Designing a minibinder against a PRELI/MSF1 domain-containing protein

The starting design is a 70-residue, four-helix minibinder set against a PRELI/MSF1 domain-containing protein. Its second helix lies across the target's strands and loops, its third meets a target helix and the loop that follows, and its outer helices add peripheral contacts. All structures and binding effects here are computed predictions, not laboratory measurements.

Target: MVKYFCNNTDIKSTWDHVVSAFWQRYPNPFSTHVLTEDVVYREVTADHQLLSRRLLMKTNRLPRWAERFFPTGMSRSVYIIEDSIVDPVNRTLTTYTWNLNHTTLMSVEERCVFQGSVEHPATTQLKREAWISSSIYGFSRPIQRSGELLLKL

Starting design: MKKKVKKELKGLSPEFQSGVIYFLLMSDSYYLEFYISVMNNGDDIDDDEIEEKLEEYIDKEMLELIKAFQ

A model of the two together, with the target as the first chain:
């Protein structure tokens, strides 16, 4: 079974500030759960879009009370690909993330769209969508099509 | 809010409990919102207030995920 999550929120910050924070959030003193971040691909297109791919290595730094719910026998490290598109003309930041390991236990794909507004420039709209599947827990394997978008651009 | 999060999480099947926890590990969108909030306050917030704020964002994220898995 594939679980779908969707959430819409307003960020009380300009789109330019959100994009800056997106690139600056790692490393920092508050993000010790991200052990490494590597930009493995970056391109500025003819249409002035910034395409990037980051490889993230995260650890399970859950609150102590939550650690007992973490799947046993799973490696502490999770490797994640994050593809992103910065489109300054349309004022969007689009991200796609998915895990590279533990895919037989759990597969997670997330898409985020951060949309700036000319009418309300002090806010940024965020739409989050996620697809969560597990073959071991009775989930179906998700279709991995969203992660290929950057390769086509 | 921690006690409410624990109670709601325990109401899910073991499979969905693991799903919520794994998704929380995978997703940093709540962390980006938290980071922006800290940046907007500049130097007006101390380390204890920052940590409490992070815990609030984590708890909020977990409750949203628990609702999605019900």

Each variant is made from, and compared with, the template, meaning the best design so far. Replacements always refer to binder residues.

1. What does Ser29 to Val do in the third helix? Prediction: It is helpful, and the variant becomes the template. Serine hydrogen-bonds to target Glu110 and Arg128; valine gives up those bonds but still packs against Arg128. Binder Leu24 and Ile58 also gain contacts with target Leu62 and Pro63, respectively. A small nonpolar group may suit the hydrocarbon stem of the arginine better than a hydroxyl does.

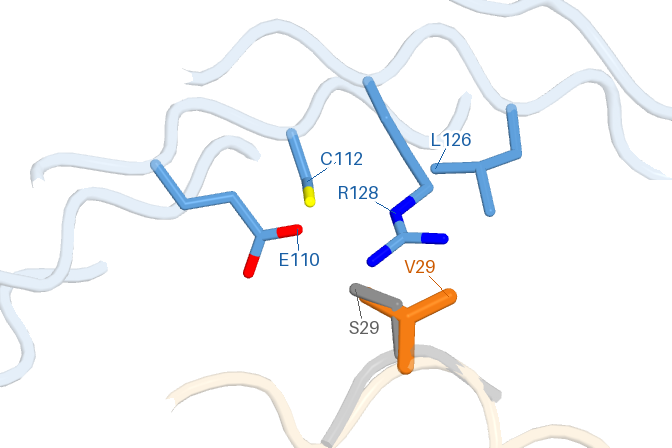
Ser29 to Val near target Glu110 and Arg128, with the old side chain gray, the new one orange and target residues blue. Each close-up shows one of several predicted models, with close polar atoms joined by dashes; some don't hold up in repeat predictions, and the text doesn't count them.

2. What comes of combining Gly19 to Ala, Leu25 to Asp, Tyr31 to Arg and Glu61 to Asp? Prediction: The set is harmless but no improvement, so the template stays. Ala19 rests on target Met106, and Asp61 keeps the salt bridge to target Arg128. Asp25 loses leucine's packing on target Phe70 and Val78, while Arg31 retains only part of tyrosine's hold on the target loop around Phe30. Gains and losses may cancel.

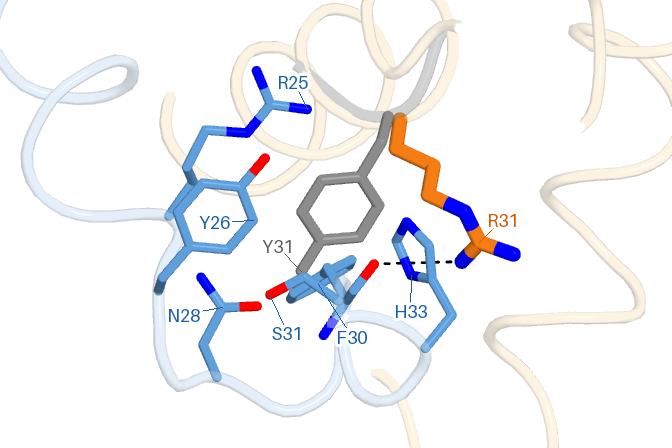
Tyr31 to Arg beside target Tyr26, Asn28, Phe30 and His33.

3. How does Asp28 to Glu fare at the start of the third helix? Prediction: It is very harmful, leaving no reliable binding pose. The aspartate hydrogen-bonds to target Tyr26 and His33 and forms a salt bridge with target Lys58. Glutamate has the same charge but is one carbon longer, which suggests that this site needs the carboxylate at a precise distance from the backbone.

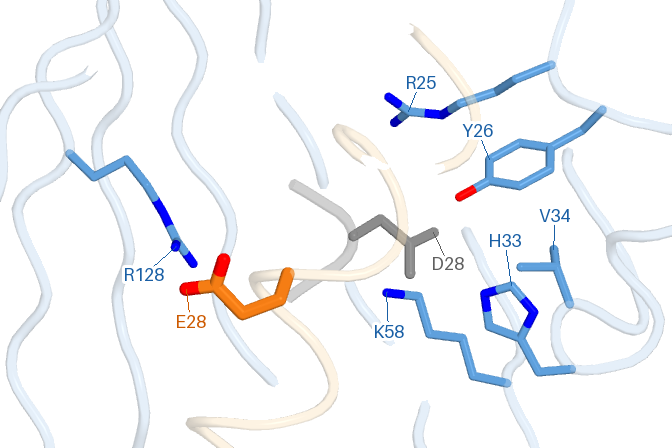
Asp28 to Glu, laid onto the template's pose, near target Tyr26, His33 and Lys58.

4. What about Leu9 to Tyr, Asp28 to Tyr, Ile50 to Val and Phe69 to Leu? Prediction: Together they are very harmful, and the binder cannot be placed with confidence. In the template, Leu9 touches target Phe69, Ile50 touches target Phe30, and the binder's own Phe69 meets target Lys3 and Ile132. Losing the Asp28 carboxylate is a plausible cause, though the other replacements may contribute.

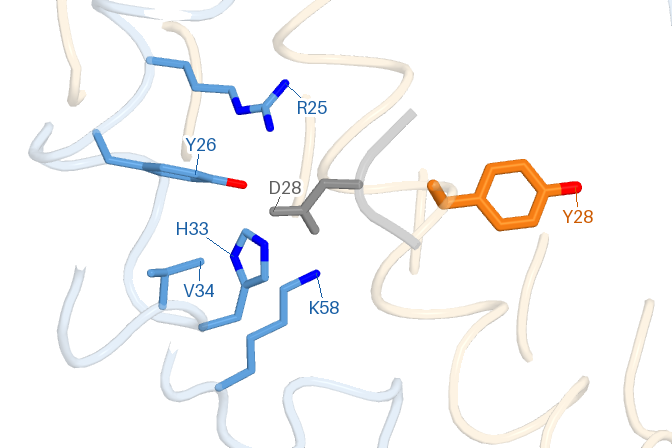
Asp28 to Tyr, laid onto the template's pose, near target Tyr26, His33 and Lys58.

5. What follows from Gln17 to Lys, Ile21 to Leu, Leu65 to Phe and Phe69 to Ala? Prediction: The combination is very harmful, with no dependable pose. Gln17 and Ile21 normally lean on target Phe69, and Leu65 on target Phe5. Alanine removes the binder ring that covers target Ile132, while Phe65 adds bulk nearby, but no single replacement can be blamed.

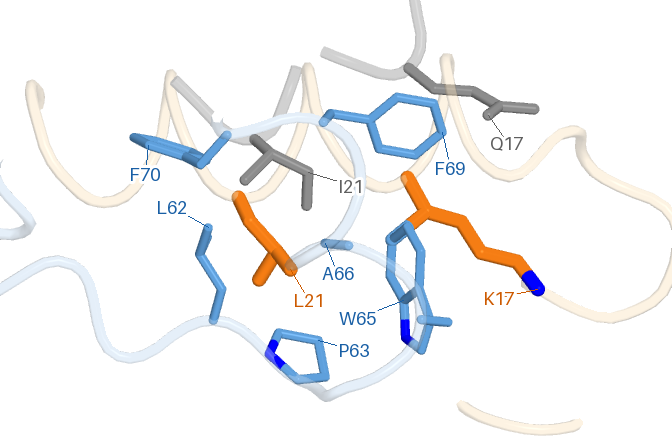
Ile21 to Leu and Gln17 to Lys near target Leu62, Phe69 and Phe70.

6. What happens with Ser27 to Leu and Asp28 to Ser? Prediction: This pair is very harmful, and no convincing complex emerges. Ser27, in the turn between the second and third helices, hydrogen-bonds to target Glu110 and Arg128. Leucine's side chain cannot do that, and a neutral serine at 28 cannot form the salt bridge to target Lys58, so the turn probably loses its polar anchoring.

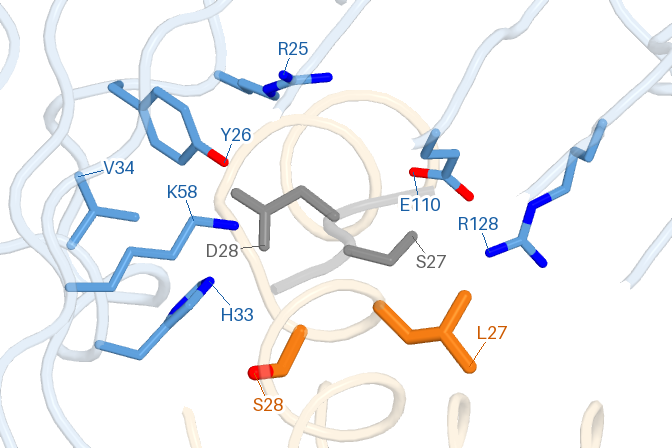
Asp28 to Ser and Ser27 to Leu, laid onto the template's pose, near target Lys58, Glu110 and Arg128.

7. What is the effect of Leu32 to Trp in the third helix? Prediction: Even alone it is very harmful, and the pose becomes uncertain. Leucine fits against target Ala21 and Phe114, where a helix meets the strands. Tryptophan is also hydrophobic, but its rigid double ring is probably too large for that space.

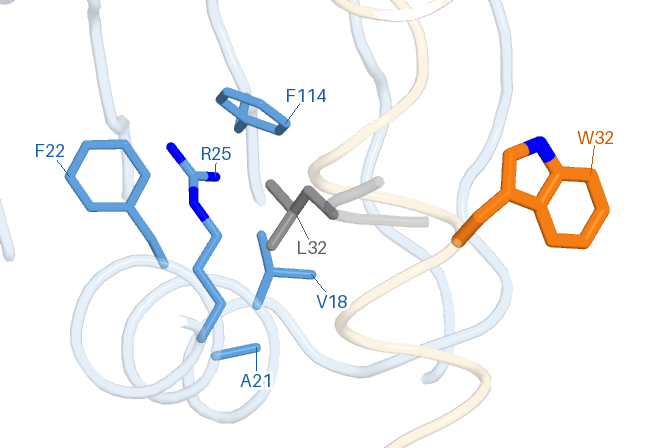
Leu32 to Trp, laid onto the template's pose, near target Ala21, Phe22 and Phe114.

8. How do Gly19 to Met, Tyr31 to Phe, Met39 to Arg and Lys67 to Glu work together? Prediction: They are helpful, and all carry forward into the new template. Met19 reaches target Lys3, Met106 and Ile132, filling space that glycine leaves open. Phe31 drops the hydrogen bond to target Asn28 but preserves the ring's packing. Arg39 hydrogen-bonds to target Ser20 and Gln24, where methionine has no lasting contact. Position 67 stays clear of the target either way. The new contacts at 19 and 39 are likely contributors, though neither is tested alone.

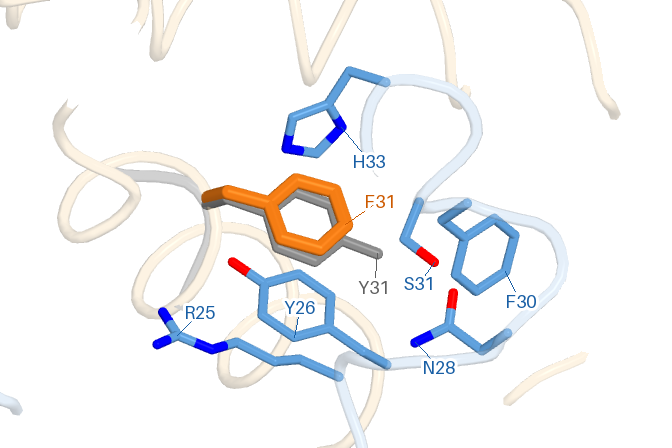
Tyr31 to Phe beside target Tyr26, Asn28, Phe30 and His33.

9. What results from Phe16 to Val, Phe23 to Leu, Ile36 to Met and Glu51 to Asp? Prediction: The set is harmful. Phe23 spreads over target Phe5, Val108, Glu110, Ala130 and Ile132, whereas leucine keeps only Ile132. Val16 loses target Lys3 and Met36 loses target Ile11, while Asp51 maintains the salt bridge to target Arg61. Thinner packing, especially over the strands, may explain the decline.

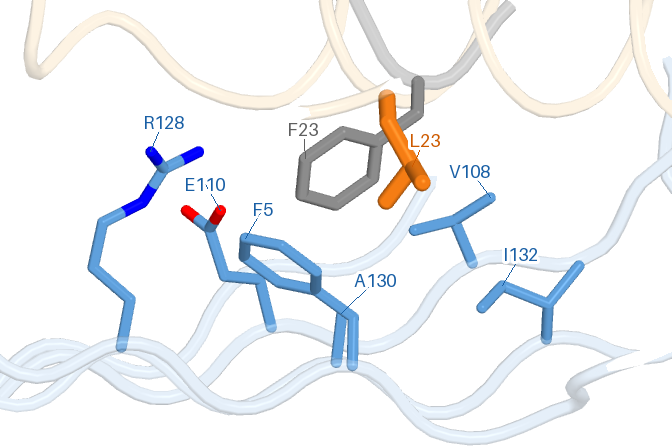
Phe23 to Leu over target Phe5, Val108, Ala130 and Ile132.

10. What do Asp59 to Ser and Met62 to Leu do in the fourth helix? Prediction: They are harmless, without any gain, and are not kept. Position 59 only grazes target Trp65 before and after, and leucine packs on that ring as methionine does. Binder Glu55 gains a hydrogen bond to the same tryptophan while some nearby packing is lost, perhaps an even trade.

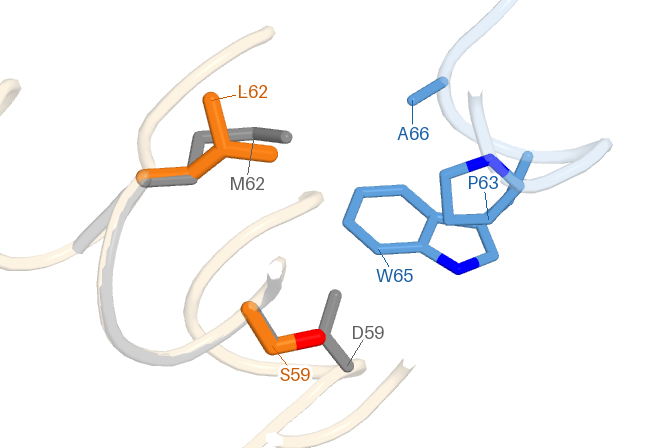
Met62 to Leu and Asp59 to Ser near target Pro63 and Trp65.

11. How does the binder respond to Ser27 to Arg with Asp28 to Asn? Prediction: The effect is very harmful, with no trustworthy pose. Asparagine resembles aspartate in size but lacks the charge that pairs with target Lys58. Arginine puts a long, positive side chain where serine bonds to target Glu110 and Arg128. Either change could disrupt the turn.

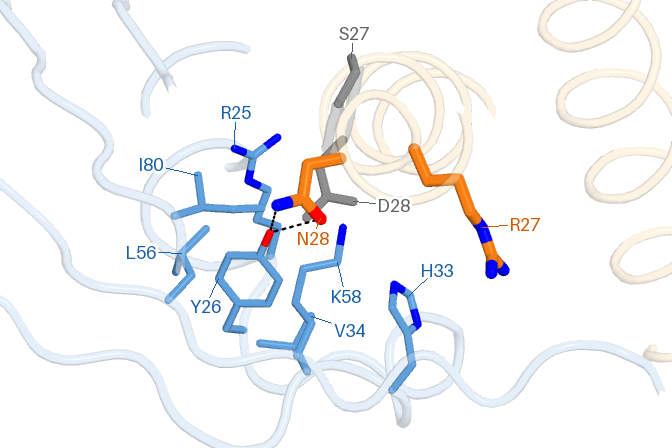
Asp28 to Asn and Ser27 to Arg near target Tyr26, His33 and Lys58.

12. And Phe16 to Gln with Asp28 to Tyr? Prediction: These are very harmful, leaving the binder's position unresolved. Phe16 packs on target Lys3, while Asp28 ties together target Arg25, Tyr26, His33 and Lys58. A bulky, neutral ring seems a poor substitute in that compact polar site, although glutamine's share is not isolated.

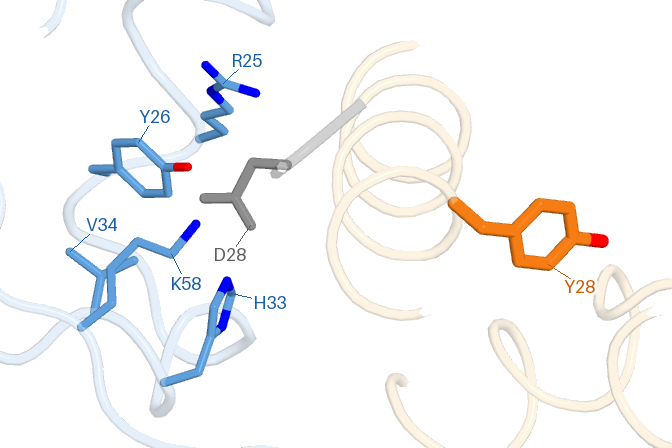
Asp28 to Tyr, laid onto the template's pose, near target Arg25, Tyr26, His33 and Lys58.

13. What does Val29 to Ser do in the current template? Prediction: The reversal is harmful. Serine recovers its hydrogen bonds to target Glu110 and Arg128, but binder Asp28 and Phe31 lose contacts with target Arg25, and binder Ser18 leaves target Pro71. As in the first variant, valine seems to seat the binder better, so extra hydrogen bonds need not be a gain.

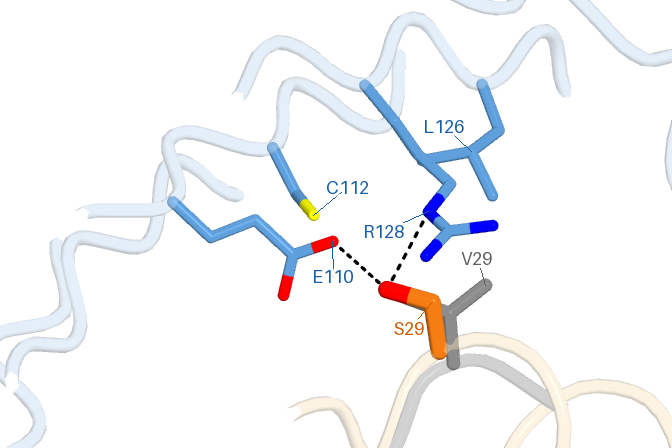
Val29 to Ser near target Glu110, Leu126 and Arg128.

14. What comes of Leu25 to Ala with Glu61 to Asp? Prediction: The pair is helpful and gives the new template. Ala25 gives up target Thr59 and Val78 but retains Asn60, Phe70 and a backbone hydrogen bond to Lys58. Asp61 still pairs with target Arg128. Binder Tyr22 now reaches target Phe70 and Pro71, and binder Phe23 reaches target Arg128. Shorter side chains may let the second helix settle more snugly, though the credit cannot be divided.

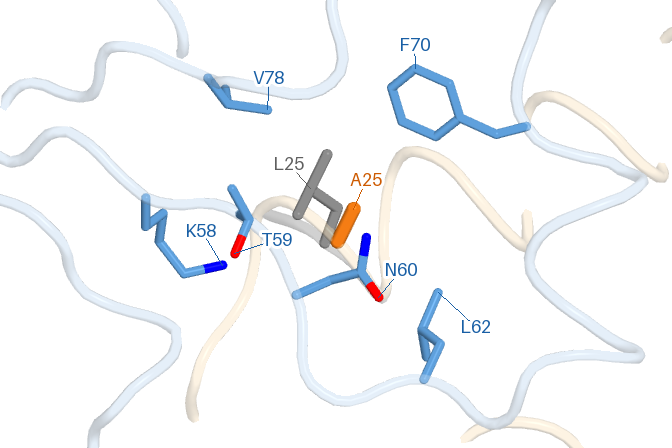
Leu25 to Ala near target Lys58, Asn60, Phe70 and Val78.

15. What about Met26 to Glu, Val29 to Thr, Phe31 to Leu and Ile58 to Leu? Prediction: This variant is very harmful. Glu26 brings a charge against target Ile80 and Val108 and loses methionine's contacts with target Thr97 and Trp98. Thr29 adds a hydrogen bond to target Glu110, but Leu31 only brushes the loop that phenylalanine covers, and Leu58 lets go of target Leu62 and Pro63. A charge in nonpolar surroundings and reduced packing could both be costly.

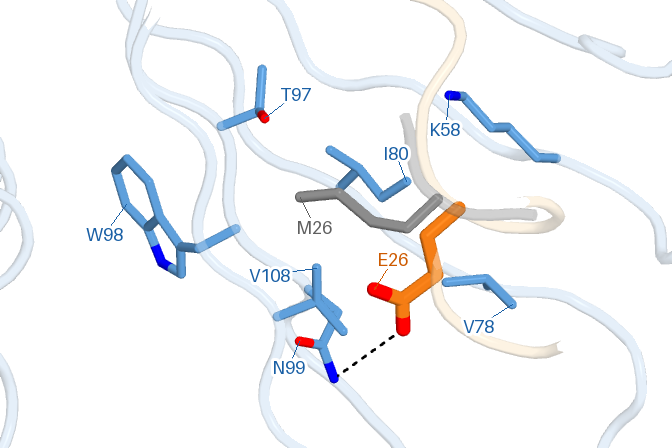
Met26 to Glu near target Ile80, Thr97, Trp98 and Val108.

16. How do Phe16 to Asn and Ile21 to Leu fare in the second helix? Prediction: They are harmless but bring no advantage, so the template stands. Asn16 largely withdraws from target Met1 and Lys3. Leu21 keeps target Phe69 and Phe70 and trades Ala66 for Leu62. The ring at 16 thus looks dispensable here, and Leu21 is unlikely to be the sole cause of the fifth variant's result.

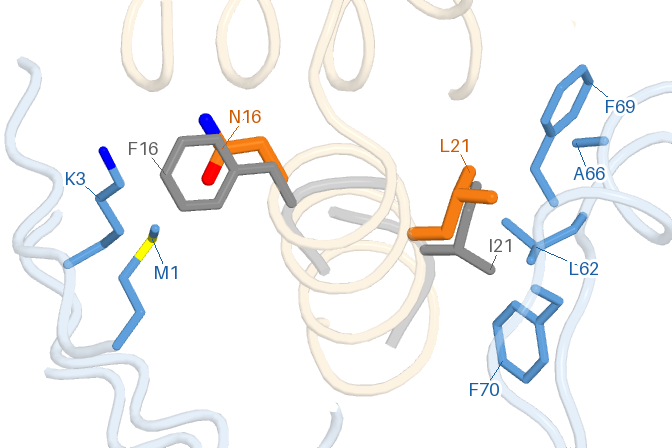
Ile21 to Leu and Phe16 to Asn near target Met1, Lys3, Phe69 and Phe70.

17. What happens with Tyr22 to Phe and Met62 to Val? Prediction: The pair is very harmful. Without the hydroxyl, position 22 loses its hydrogen bonds to target Asn99 and His102, along with packing on target Phe70, Pro71 and Val78. Val62 still touches target Trp65. The hydroxyl plausibly holds the ring in place, but valine's effect is not separated out.

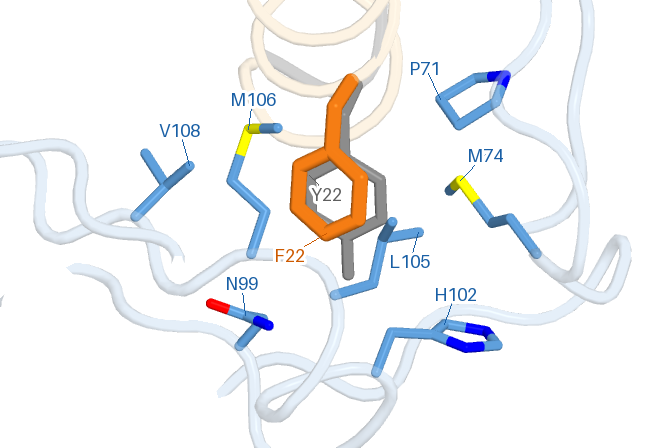
Tyr22 to Phe near target Pro71, Met74, Asn99 and His102.

18. What follows from Tyr22 to Phe, Phe34 to Tyr, Arg39 to Glu and Leu54 to Ser? Prediction: They are very harmful, and no credible pose remains. The Tyr22 hydroxyl is again removed, and an acid replaces the arginine that bonds to target Ser20 and Gln24. Phe34 and Leu54 normally pack on target Phe30 and Arg61, respectively. Several losses may add up.

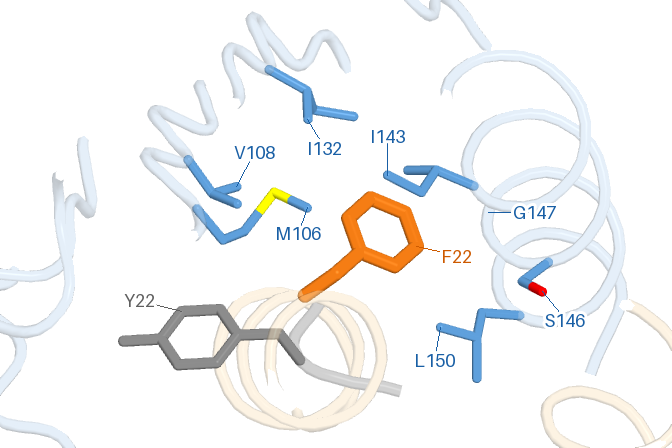
Tyr22 to Phe with target Met106, Val108, Ile132 and Ile143.

19. What is the effect of Lys10 to Asn, Gln17 to Glu, Phe23 to Leu and Phe69 to Gln? Prediction: The set is very harmful, with no well-defined complex. In the template, Lys10 and Gln17 rest on target Phe69, while binder Phe23 and Phe69 both pack on target Ile132. Removing both rings probably weakens the cover over the strands, though the other replacements may matter too.

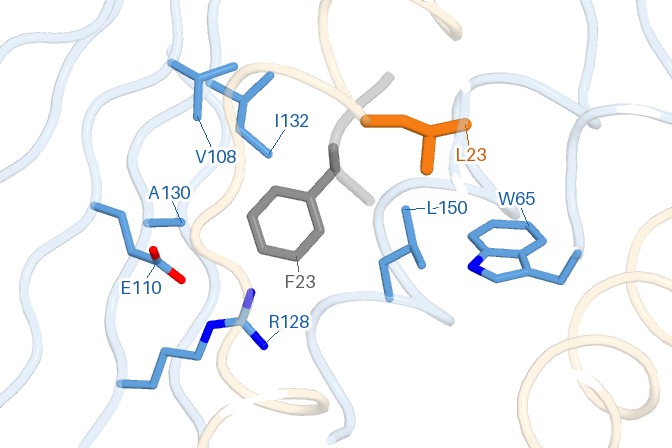
Phe23 to Leu with target Val108, Ala130 and Ile132.

The best design overall is variant 14, predicted to bind far better than the start. It carries Gly19 to Met, Leu25 to Ala, Ser29 to Val, Tyr31 to Phe, Met39 to Arg, Glu61 to Asp and Lys67 to Glu.

Final design: MKKKVKKELKGLSPEFQSMVIYFLAMSDVYFLEFYISVRNNGDDIDDDEIEEKLEEYIDKDMLELIEAFQ

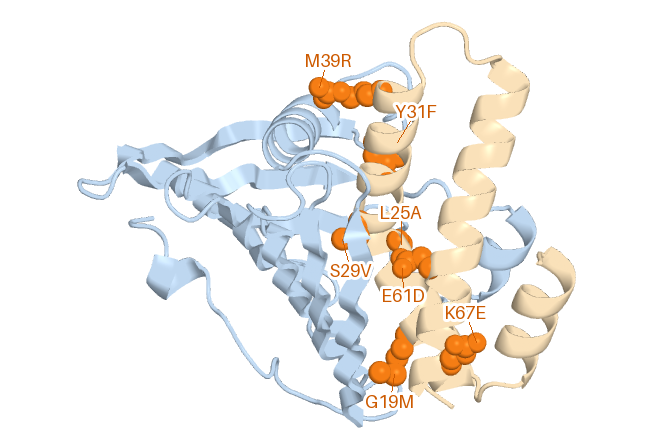
The final complex, with the target pale blue, the binder pale orange and side chains that differ from the start shown as orange spheres.

What does this target want from a binder? The predictions favor a short acid, Asp28, facing target Tyr26, His33 and Lys58, followed by nonpolar Val29 against target Arg128 and a moderately sized Leu32 between target Ala21 and Phe114. Single replacements support these choices.

With evidence only from combined replacements, they also favor Tyr22 bonding to target Asn99 and His102, small polar Ser27 in the turn, and a ring at 31 against the target's Phe30 loop. Hydrophobic Met19, Phe23, Met26 and Phe69 cover the target's strands, while small Ala25 and hydrogen-bonding Arg39 accompany the gains. Binder positions 16, 21, 59 and 62 accept the particular replacements in variants 10 and 16.

The predictions argue against lengthening or neutralizing Asp28, enlarging Leu32 to tryptophan or returning Val29 to serine. Less firmly, they discourage removing the Tyr22 hydroxyl, placing a charge at 26, or giving up the rings at 23 and 69.